The target is a bacterial RNA helicase, or possibly one domain of it: MYTIKLMNEYLHGPIWIYDEDGYIRRKYPLIDNNEELQRLNEQARKLYDSFYSFDENDNACTFNEDEYKAAHKEMVEIIKKIIQKLEEINNNDFVIEDYITKDIVD

The starting binder is a 120-residue nanobody: QVQLVESGGGVVQPGRSLRLSCAASGFIFSIYIMGWYRQAPGKQRELVASIIVEGDLDNYADSVKGRFTISRDNSKNTMYLQMNSLKPEDTAVYYCATYTRYGGTMYAYWGQGTQVTVSS

Backbone model:
């Protein structure tokens, strides 16, 4: 059974595809060929990447926590649409692990 | 201790190709993401191409899709950017970047840059 992990990471959309052996897969036609999923995936990626800034003086990459927190509702709405679309196309092909909308502030 | 050395830049005519290399050394922690950025005079540095090392998941700026290809040689910690069908607007200093993760924090490392000039 494939696993679809929803995780935010710089330079990649939230949809991560893992095969039965736990390896990341670059291609998965069931998801890759769904234009709405690809659009939502790109939307979430652009939003998340916007919270990173680069220091031209070779300092560490800075993540803007205040902007992330302010946009959290917007991110959650995108991820919920992704989950809804994944559930619509799933026919026992994969399980969904959501690591984004279950964020609990510590 | 960490070094990134770019090479392969030069002056070429429009429509020609160049291949950039970035040799990375001195990393204690695994490199997570490798990428190429460019900066033209008077412009901000922009992402050109990136590759997530696990799974070799590449991504490209819209302006270079279909013309540029990022790749890496896992055995040498070397990254490449194959630049085909070069245009005058590709003229810039090209920087390689690597990203590592330590203690939950992501750290970026940059090379010194290599000049690419596309002119007739």
């Amino acid at each position: 059974m494939y696993t679809i992990k929803l995780m935010n990471e710089y330079l990649h959309g939230p949809i991560w595809i893992y095969d039965e052996d736990g390896y990341i897969r670059r291609k998965y036609p069931l998801i890759d060929n769904n234009e709405e999923l690809q659009r939502l995936n790109e939307q979430a990626r652009k939003l998340y990447d916007s919270f990173y800034s680069f220091d031209e003086n070779d300092n560490a990459c800075t993540f803007n926590e205040d902007e992330y927190k302010a946009a959290h509702k917007e991110m959650v709405e995108i991820i919920k649409k992704i989950i809804q679309k994944l559930e619509e196309i799933n026919n026992n092909d994969f399980v969904i692990e959501d690591y984004i909308t279950k964020d609990i502030v510590d | 201790q960490v070094q990134l050395v770019e090479s392969g830049g030069g002056v070429v005519q429009p429509g020609r190709s160049l291949r950039l290399s970035c040799a990375a050394s001195g990393f204690i922690f695994s490199i997570y993401i490798m990428g190429w950025y460019r900066q033209a005079p008077g412009k901000q540095r922009e992402l050109v191409a990136s590759i997530i090392v696990e799974g070799d998941l590449d991504n490209y700026a819209d302006s270079v899709k279909g013309r540029f290809t990022i790749s890496r040689d896992n055995s040498k910690n070397t990254m490449y950017l194959q630049m085909n069908s070069l245009k005058p607007e590709d003229t810039a200093v090209y920087y390689c970047a690597t990203y590592t993760r330590y203690g939950g924090t992501m750290y970026a490392y940059w090379g010194q840059g290599t000049q690419v000039t596309v002119s007739s």

Residues are numbered sequentially along each chain, not by an antibody scheme. All structures and binding changes here are computational predictions rather than observations.

The target site consists mostly of loops: E9 to H12, I24 to R26, Y52, F54 and N59 to C61. Strand residue W16 and helical residues E42, R45, K46 and Y48 complete it. Each candidate makes replacements in the parent sequence, meaning the best nanobody so far.

## Candidate 1: N59L

Is N59L, in CDR2, predicted to be affinity-enhancing, affinity-reducing or neutral?

Strongly affinity-enhancing, in the model. The binder's asparagine only grazes target L11 and R45, whereas leucine packs against both, probably because it suits L11 and the hydrocarbon stem of R45. Binder T105 and Y107 also gain contacts with target A60 and N59, respectively, although binder D62 approaches the like-charged target E42. N59L is carried forward.

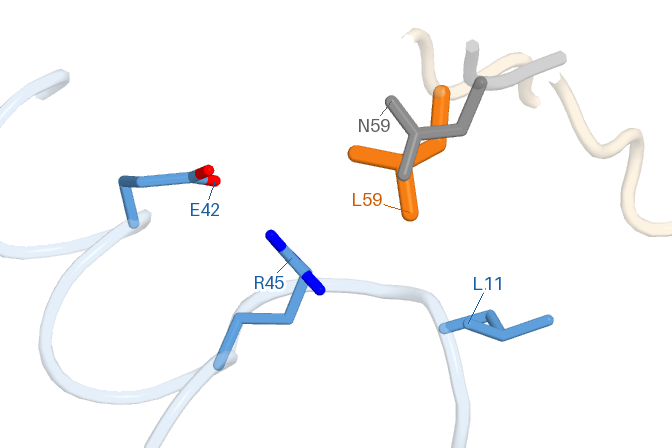
N59L beside target L11, E42 and R45, with the old side chain gray, the new one orange and target residues blue. Throughout, dashed lines are the polar contacts of just the one model drawn; some don't hold up in repeat predictions, and the text doesn't count them.

## Candidate 2: L57S

How is binding expected to shift, if at all, with L57S in CDR2?

Predicted binding shifts sharply downward. Leucine rests against target H12, W16, I24 and R26, while serine loses W16 and only brushes the rest. It seems too small and polar to fill this patch. The parent sequence stays.

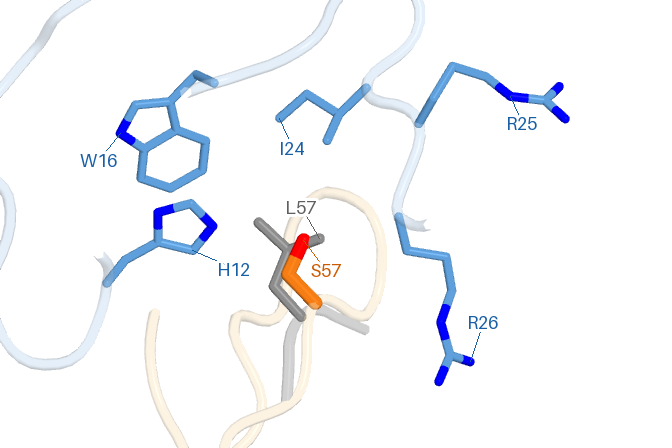
L57S among target H12, W16, I24 and R26.

## Candidate 3: Y32A and Y99K

How do Y32A in CDR1 and Y99K in CDR3 together alter the interaction?

The modelled interaction is greatly diminished. In the parent sequence, Y32 hydrogen-bonds to target E9, and Y99 lies against target Y10 and F54. The candidate cannot be placed reliably on the target. A charge between aromatic rings may be costly, but neither replacement is tested alone. Both are dropped.

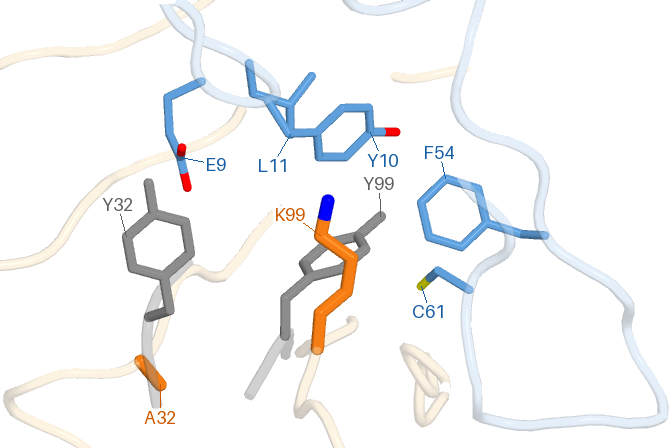
Y32A and Y99K laid onto the parent's pose, near target E9, Y10 and F54.

## Candidate 4: G55D

Is it true that G55D, in CDR2, would impair recognition of the target?

True, recognition is predicted to suffer badly. Glycine makes only glancing contact with target I24 and R26, and the aspartate candidate has no dependable bound arrangement. The loop may need glycine's small size or backbone freedom, though the contacts do not settle this. G55 stays.

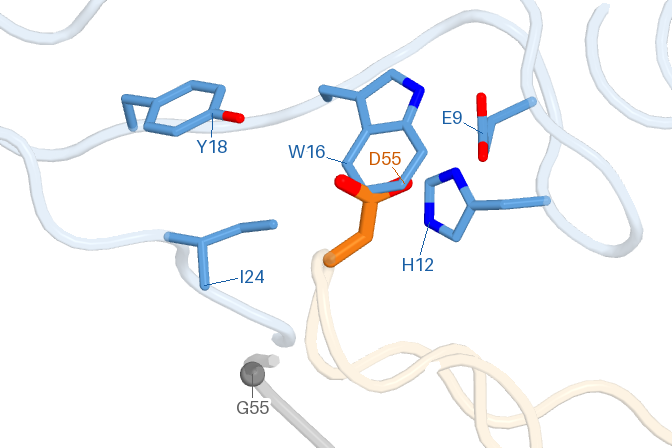
G55D laid onto the parent's pose, near target E9, H12, W16 and I24.

## Candidate 5: E54R

What does E54R, in CDR2, do to the interaction?

It loosens the computed interaction considerably. Glutamate leans on target I24, and with arginine the binding mode becomes uncertain. Charge reversal or extra length could be responsible, but that packing contact does not explain so large a loss. E54 is retained.

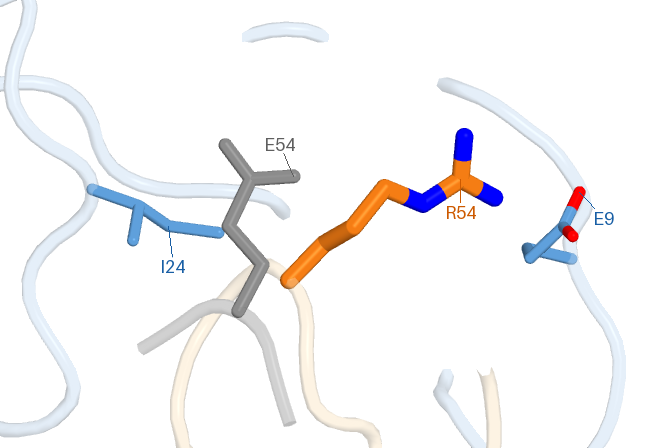
E54R laid onto the parent's pose, with target E9 and I24.

## Candidate 6: D56G and L59N

Does the CDR2 pair D56G and L59N enhance predicted affinity, reduce it or leave it alone?

It greatly reduces predicted affinity. Binder D56 only skims target R26, while L59 packs against target L11 and R45. No trustworthy complex emerges with the pair. Undoing the earlier leucine gain plausibly contributes, but glycine's share cannot be separated. Neither is kept.

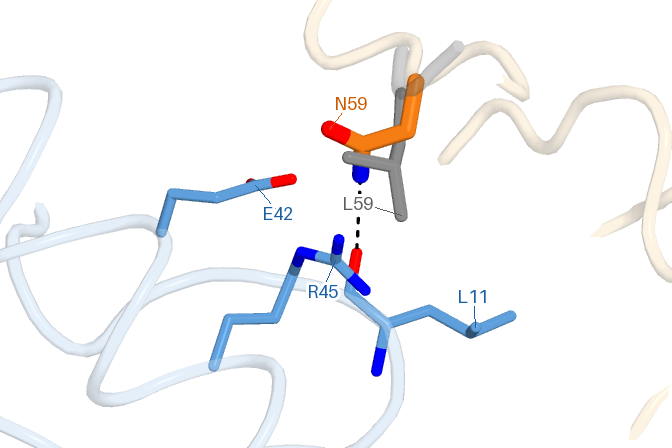
L59N beside target L11, E42 and R45.

## Candidate 7: I33F

Which way, if any, does binding move with I33F in CDR1?

Modelled binding moves steeply downward. Isoleucine sits against target Y10 and L11, and the phenylalanine candidate finds no convincing placement. Both side chains are hydrophobic, so the ring's bulk or shape is the likelier problem. I33 remains.

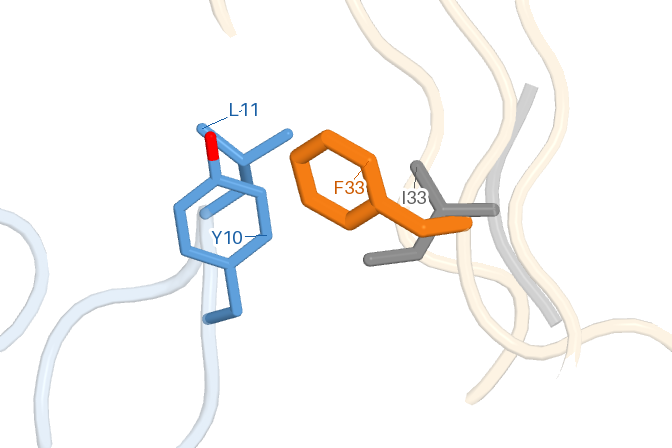
I33F laid onto the parent's pose, with target Y10 and L11.

## Candidate 8: Y99I and A108Y

How is the interaction altered by Y99I and A108Y, both in CDR3?

It is predicted to be much diminished. Binder position 99 keeps target Y10 but loses F54. Tyrosine at 108 preserves alanine's contact with target F54 and backbone hydrogen bonds to target N59, adding packing against Y10 and C61 and a hydrogen bond to Y10.

However, binder T105 and Y109 lose their respective contacts with target A60 and N59. The new contacts may come at the expense of the loop's overall fit, though neither replacement can be singled out. Both are discarded.

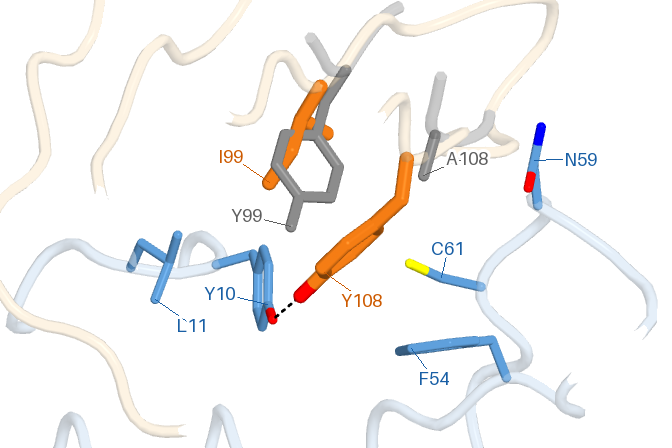
Y99I and A108Y with target Y10, F54, N59 and C61.

## Candidate 9: L59V

L59V, in CDR2, would impair recognition: true or false?

True, and the predicted impairment is large. Leucine reaches target L11 and R45, while the valine candidate cannot be positioned with confidence. Valine is shorter and branches nearer the backbone, suggesting that reach and shape matter alongside hydrophobicity. L59 stays.

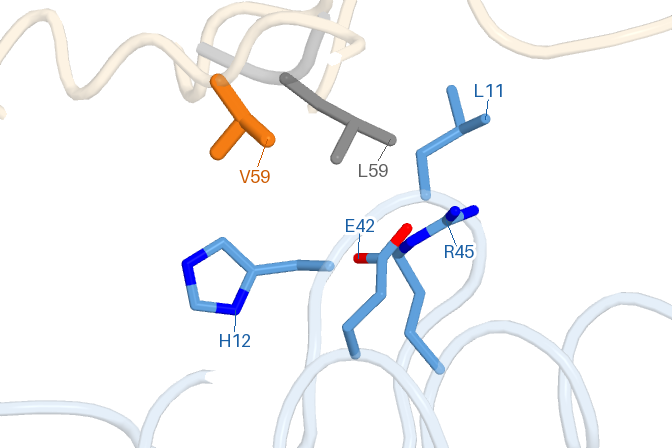
L59V near target L11, H12, E42 and R45.

## Candidate 10: D58W

What effect does D58W, in CDR2, have on the interaction?

It markedly loosens the modelled interaction. Aspartate forms a salt bridge with target R26, which bulky, neutral tryptophan cannot reproduce. That loss is a plausible cause, although there is no reliable complex to inspect. D58 is retained.

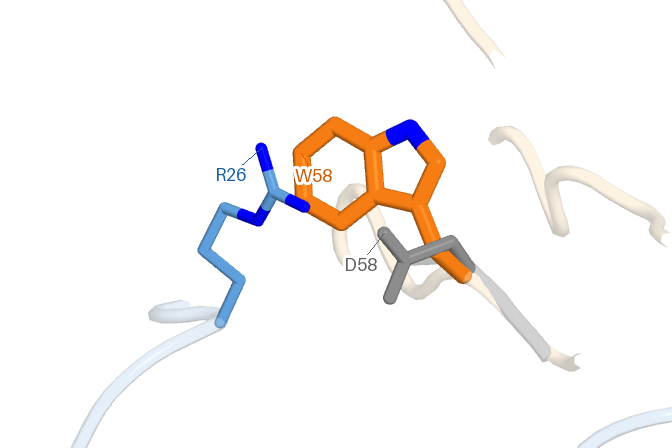
D58W laid onto the parent's pose, beside target R26.

## Candidate 11: Y32D and I52H

Are Y32D in CDR1 and I52H in CDR2 jointly affinity-enhancing, affinity-reducing or neutral in the model?

They are predicted to enhance affinity. Binder position 32 gives up its hydrogen bond to target E9 and keeps no stable contact. At 52, where isoleucine touches only target H12, histidine packs against E9, H12 and W16 and hydrogen-bonds to the Y10 backbone. Its polar ring appears suited to this mixed surface, but the gain belongs to the pair.

Elsewhere, binder Y99 takes over from I33 against target L11, and a hydrogen bond from R101 replaces M106's packing at target Y52. Binder D62 is no longer close to target E42. Both replacements are carried forward.

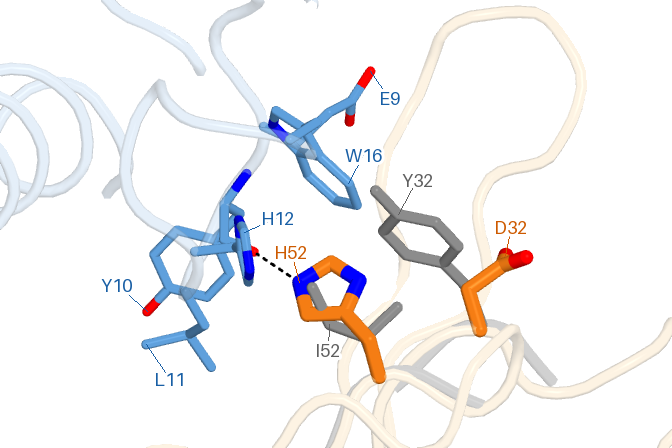
Y32D and I52H with target E9, Y10, H12 and W16.

## Candidate 12: A108T

How does binding shift, if at all, with A108T in CDR3?

Computed binding shifts far downward. Threonine touches target C61 but loses alanine's contact with target F54 and part of its hydrogen bonding to target N59. Binder Y99 also leaves target L11, and T105 leaves target A60. The larger side chain may displace the loop, and a new salt bridge from binder R45 to target E56 does not compensate. A108 stays.

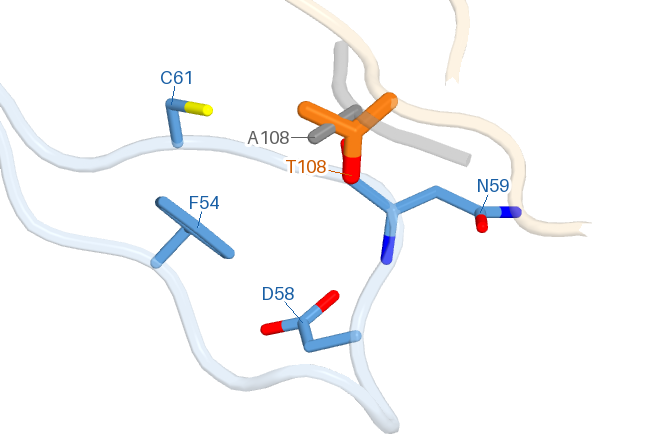
A108T near target F54, D58, N59 and C61.

## Candidate 13: Y99F

How does Y99F, in CDR3, alter the interaction?

The predicted interaction is enhanced. Phenylalanine keeps the ring against target Y10 and F54 while giving up L11. Binder L47 and S50 now meet target L11, and framework Y37 gains a hydrogen bond to target Y10. Removing the hydroxyl may let this largely nonpolar region settle better. Y99F joins the parent sequence.

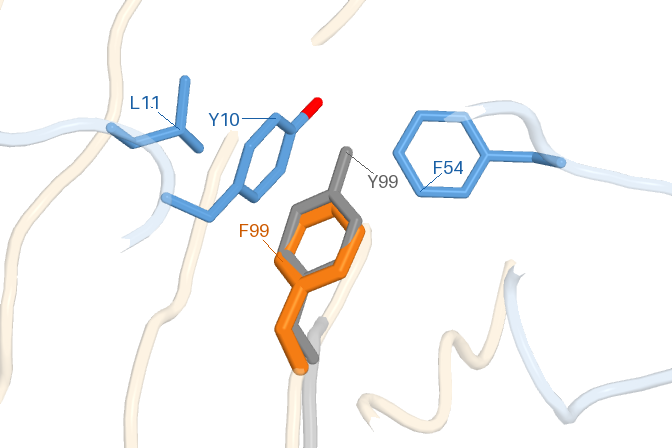
Y99F with target Y10, L11 and F54.

## Candidate 14: M106L

Is it true that M106L, in CDR3, would impair recognition?

Not true; predicted recognition stays about steady. Leucine preserves methionine's packing and backbone hydrogen bond with target C61 and adds contacts with target Y10 and Y52, while binder S50 loses target L11. The shared backbone pairing may matter more than the choice between these side chains. M106 is kept.

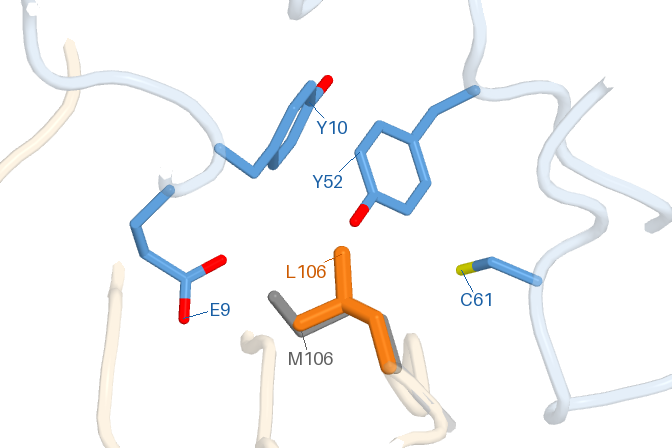
M106L near target E9, Y10, Y52 and C61.

## Candidate 15: L59N

What does L59N alone do to the interaction of the current parent sequence?

It loosens the predicted interaction. Asparagine at this CDR2 position holds on to target R45 but loses L11. A new salt bridge from binder D62 to target K46 and contact between F99 and target L11 do not make up the difference. This again suggests that leucine's nonpolar packing matters, and L59 stays.

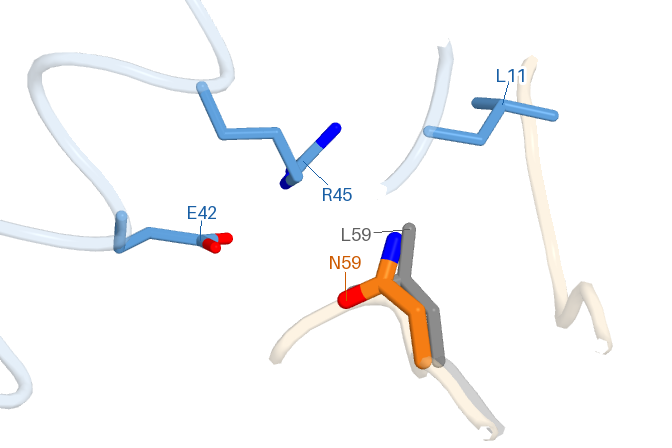
L59N with target L11, E42 and R45.

## Candidate 16: D56N

Is D56N, in CDR2, expected to be affinity-enhancing, affinity-reducing or neutral?

Roughly neutral, by prediction. Aspartate and asparagine both just brush target R26, so the charge seems to contribute little. The parent sequence is unchanged.

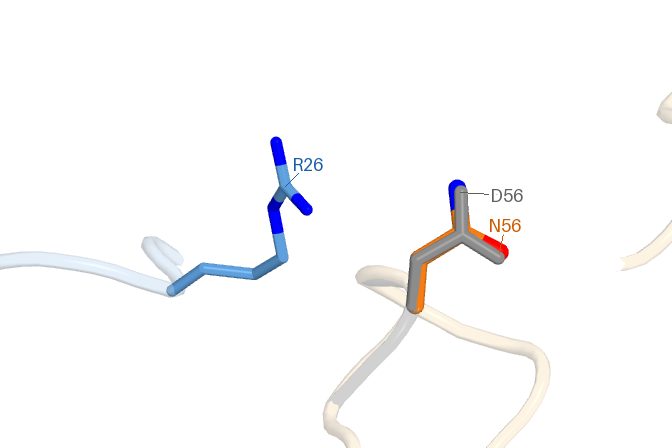
D56N beside target R26.

## Candidate 17: A108R

Does binding shift with A108R in CDR3, and if so, which way?

Predicted binding shifts downward. Arginine keeps alanine's contact with target F54 and backbone hydrogen bonds to target N59. Elsewhere, binder Y37 loses its hydrogen bond to target Y10, and L47 and S50 leave target L11. Binder I33 and F99 meet L11 instead, and M106 gains Y10. The long side chain may therefore seat the nanobody less favorably. A108 remains.

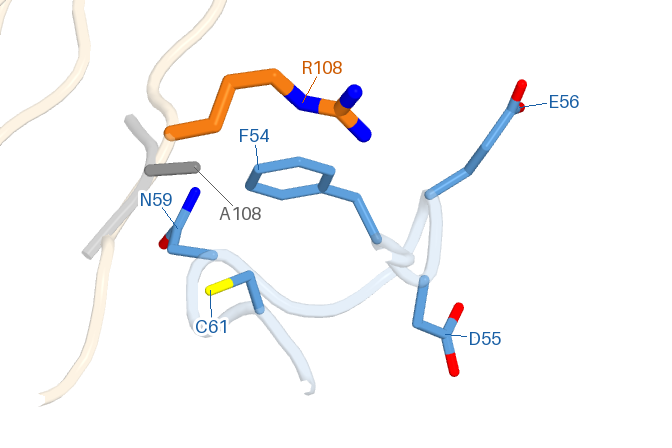
A108R near target F54, E56, N59 and C61.

## What the target favors

The best design is candidate 13, which carries Y32D, I52H, N59L and Y99F. Its interface is modelled with confidence, and it is predicted to bind far better than the starting nanobody.

Its sequence is: QVQLVESGGGVVQPGRSLRLSCAASGFIFSIDIMGWYRQAPGKQRELVASIHVEGDLDLYADSVKGRFTISRDNSKNTMYLQMNSLKPEDTAVYYCATFTRYGGTMYAYWGQGTQVTVSS

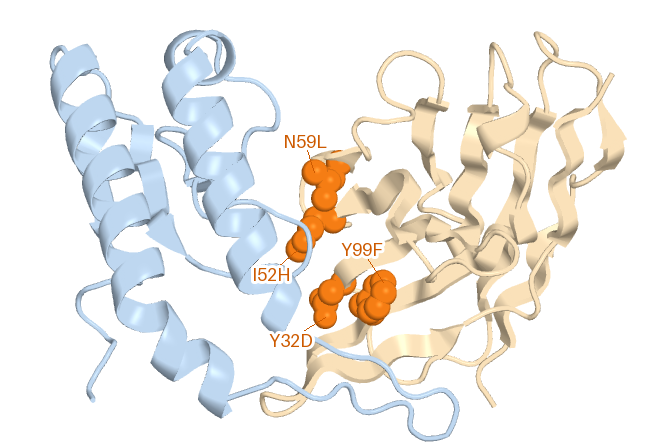
The whole final complex, with the target pale blue, the binder pale orange and side chains that differ from the start as orange spheres.

In CDR2, the predictions favor leucine at 59 against target L11 and R45, and leucine at 57 against target H12, W16, I24 and R26. Histidine at 52 reaches the target's Y10 backbone, though it is supported only in combination with Y32D.

In CDR3, they favor phenylalanine at 99 against target Y10 and F54, a small alanine at 108, and methionine or leucine at 106. The backbones of 108 and 106 pair with target N59 and C61. Around this core, binder R101 forms a salt bridge with target E9, while I33 and Y37 engage target Y10.

The predictions argue against serine at binder position 57, valine or asparagine at 59, and added bulk at 33 or 108. They also disfavor E54R, G55D and D58W, for less certain reasons, while position 56 tolerates asparagine. Overall, the modelled target appears to prefer well-fitted nonpolar side chains and intact backbone pairing to extra contacts from larger residues.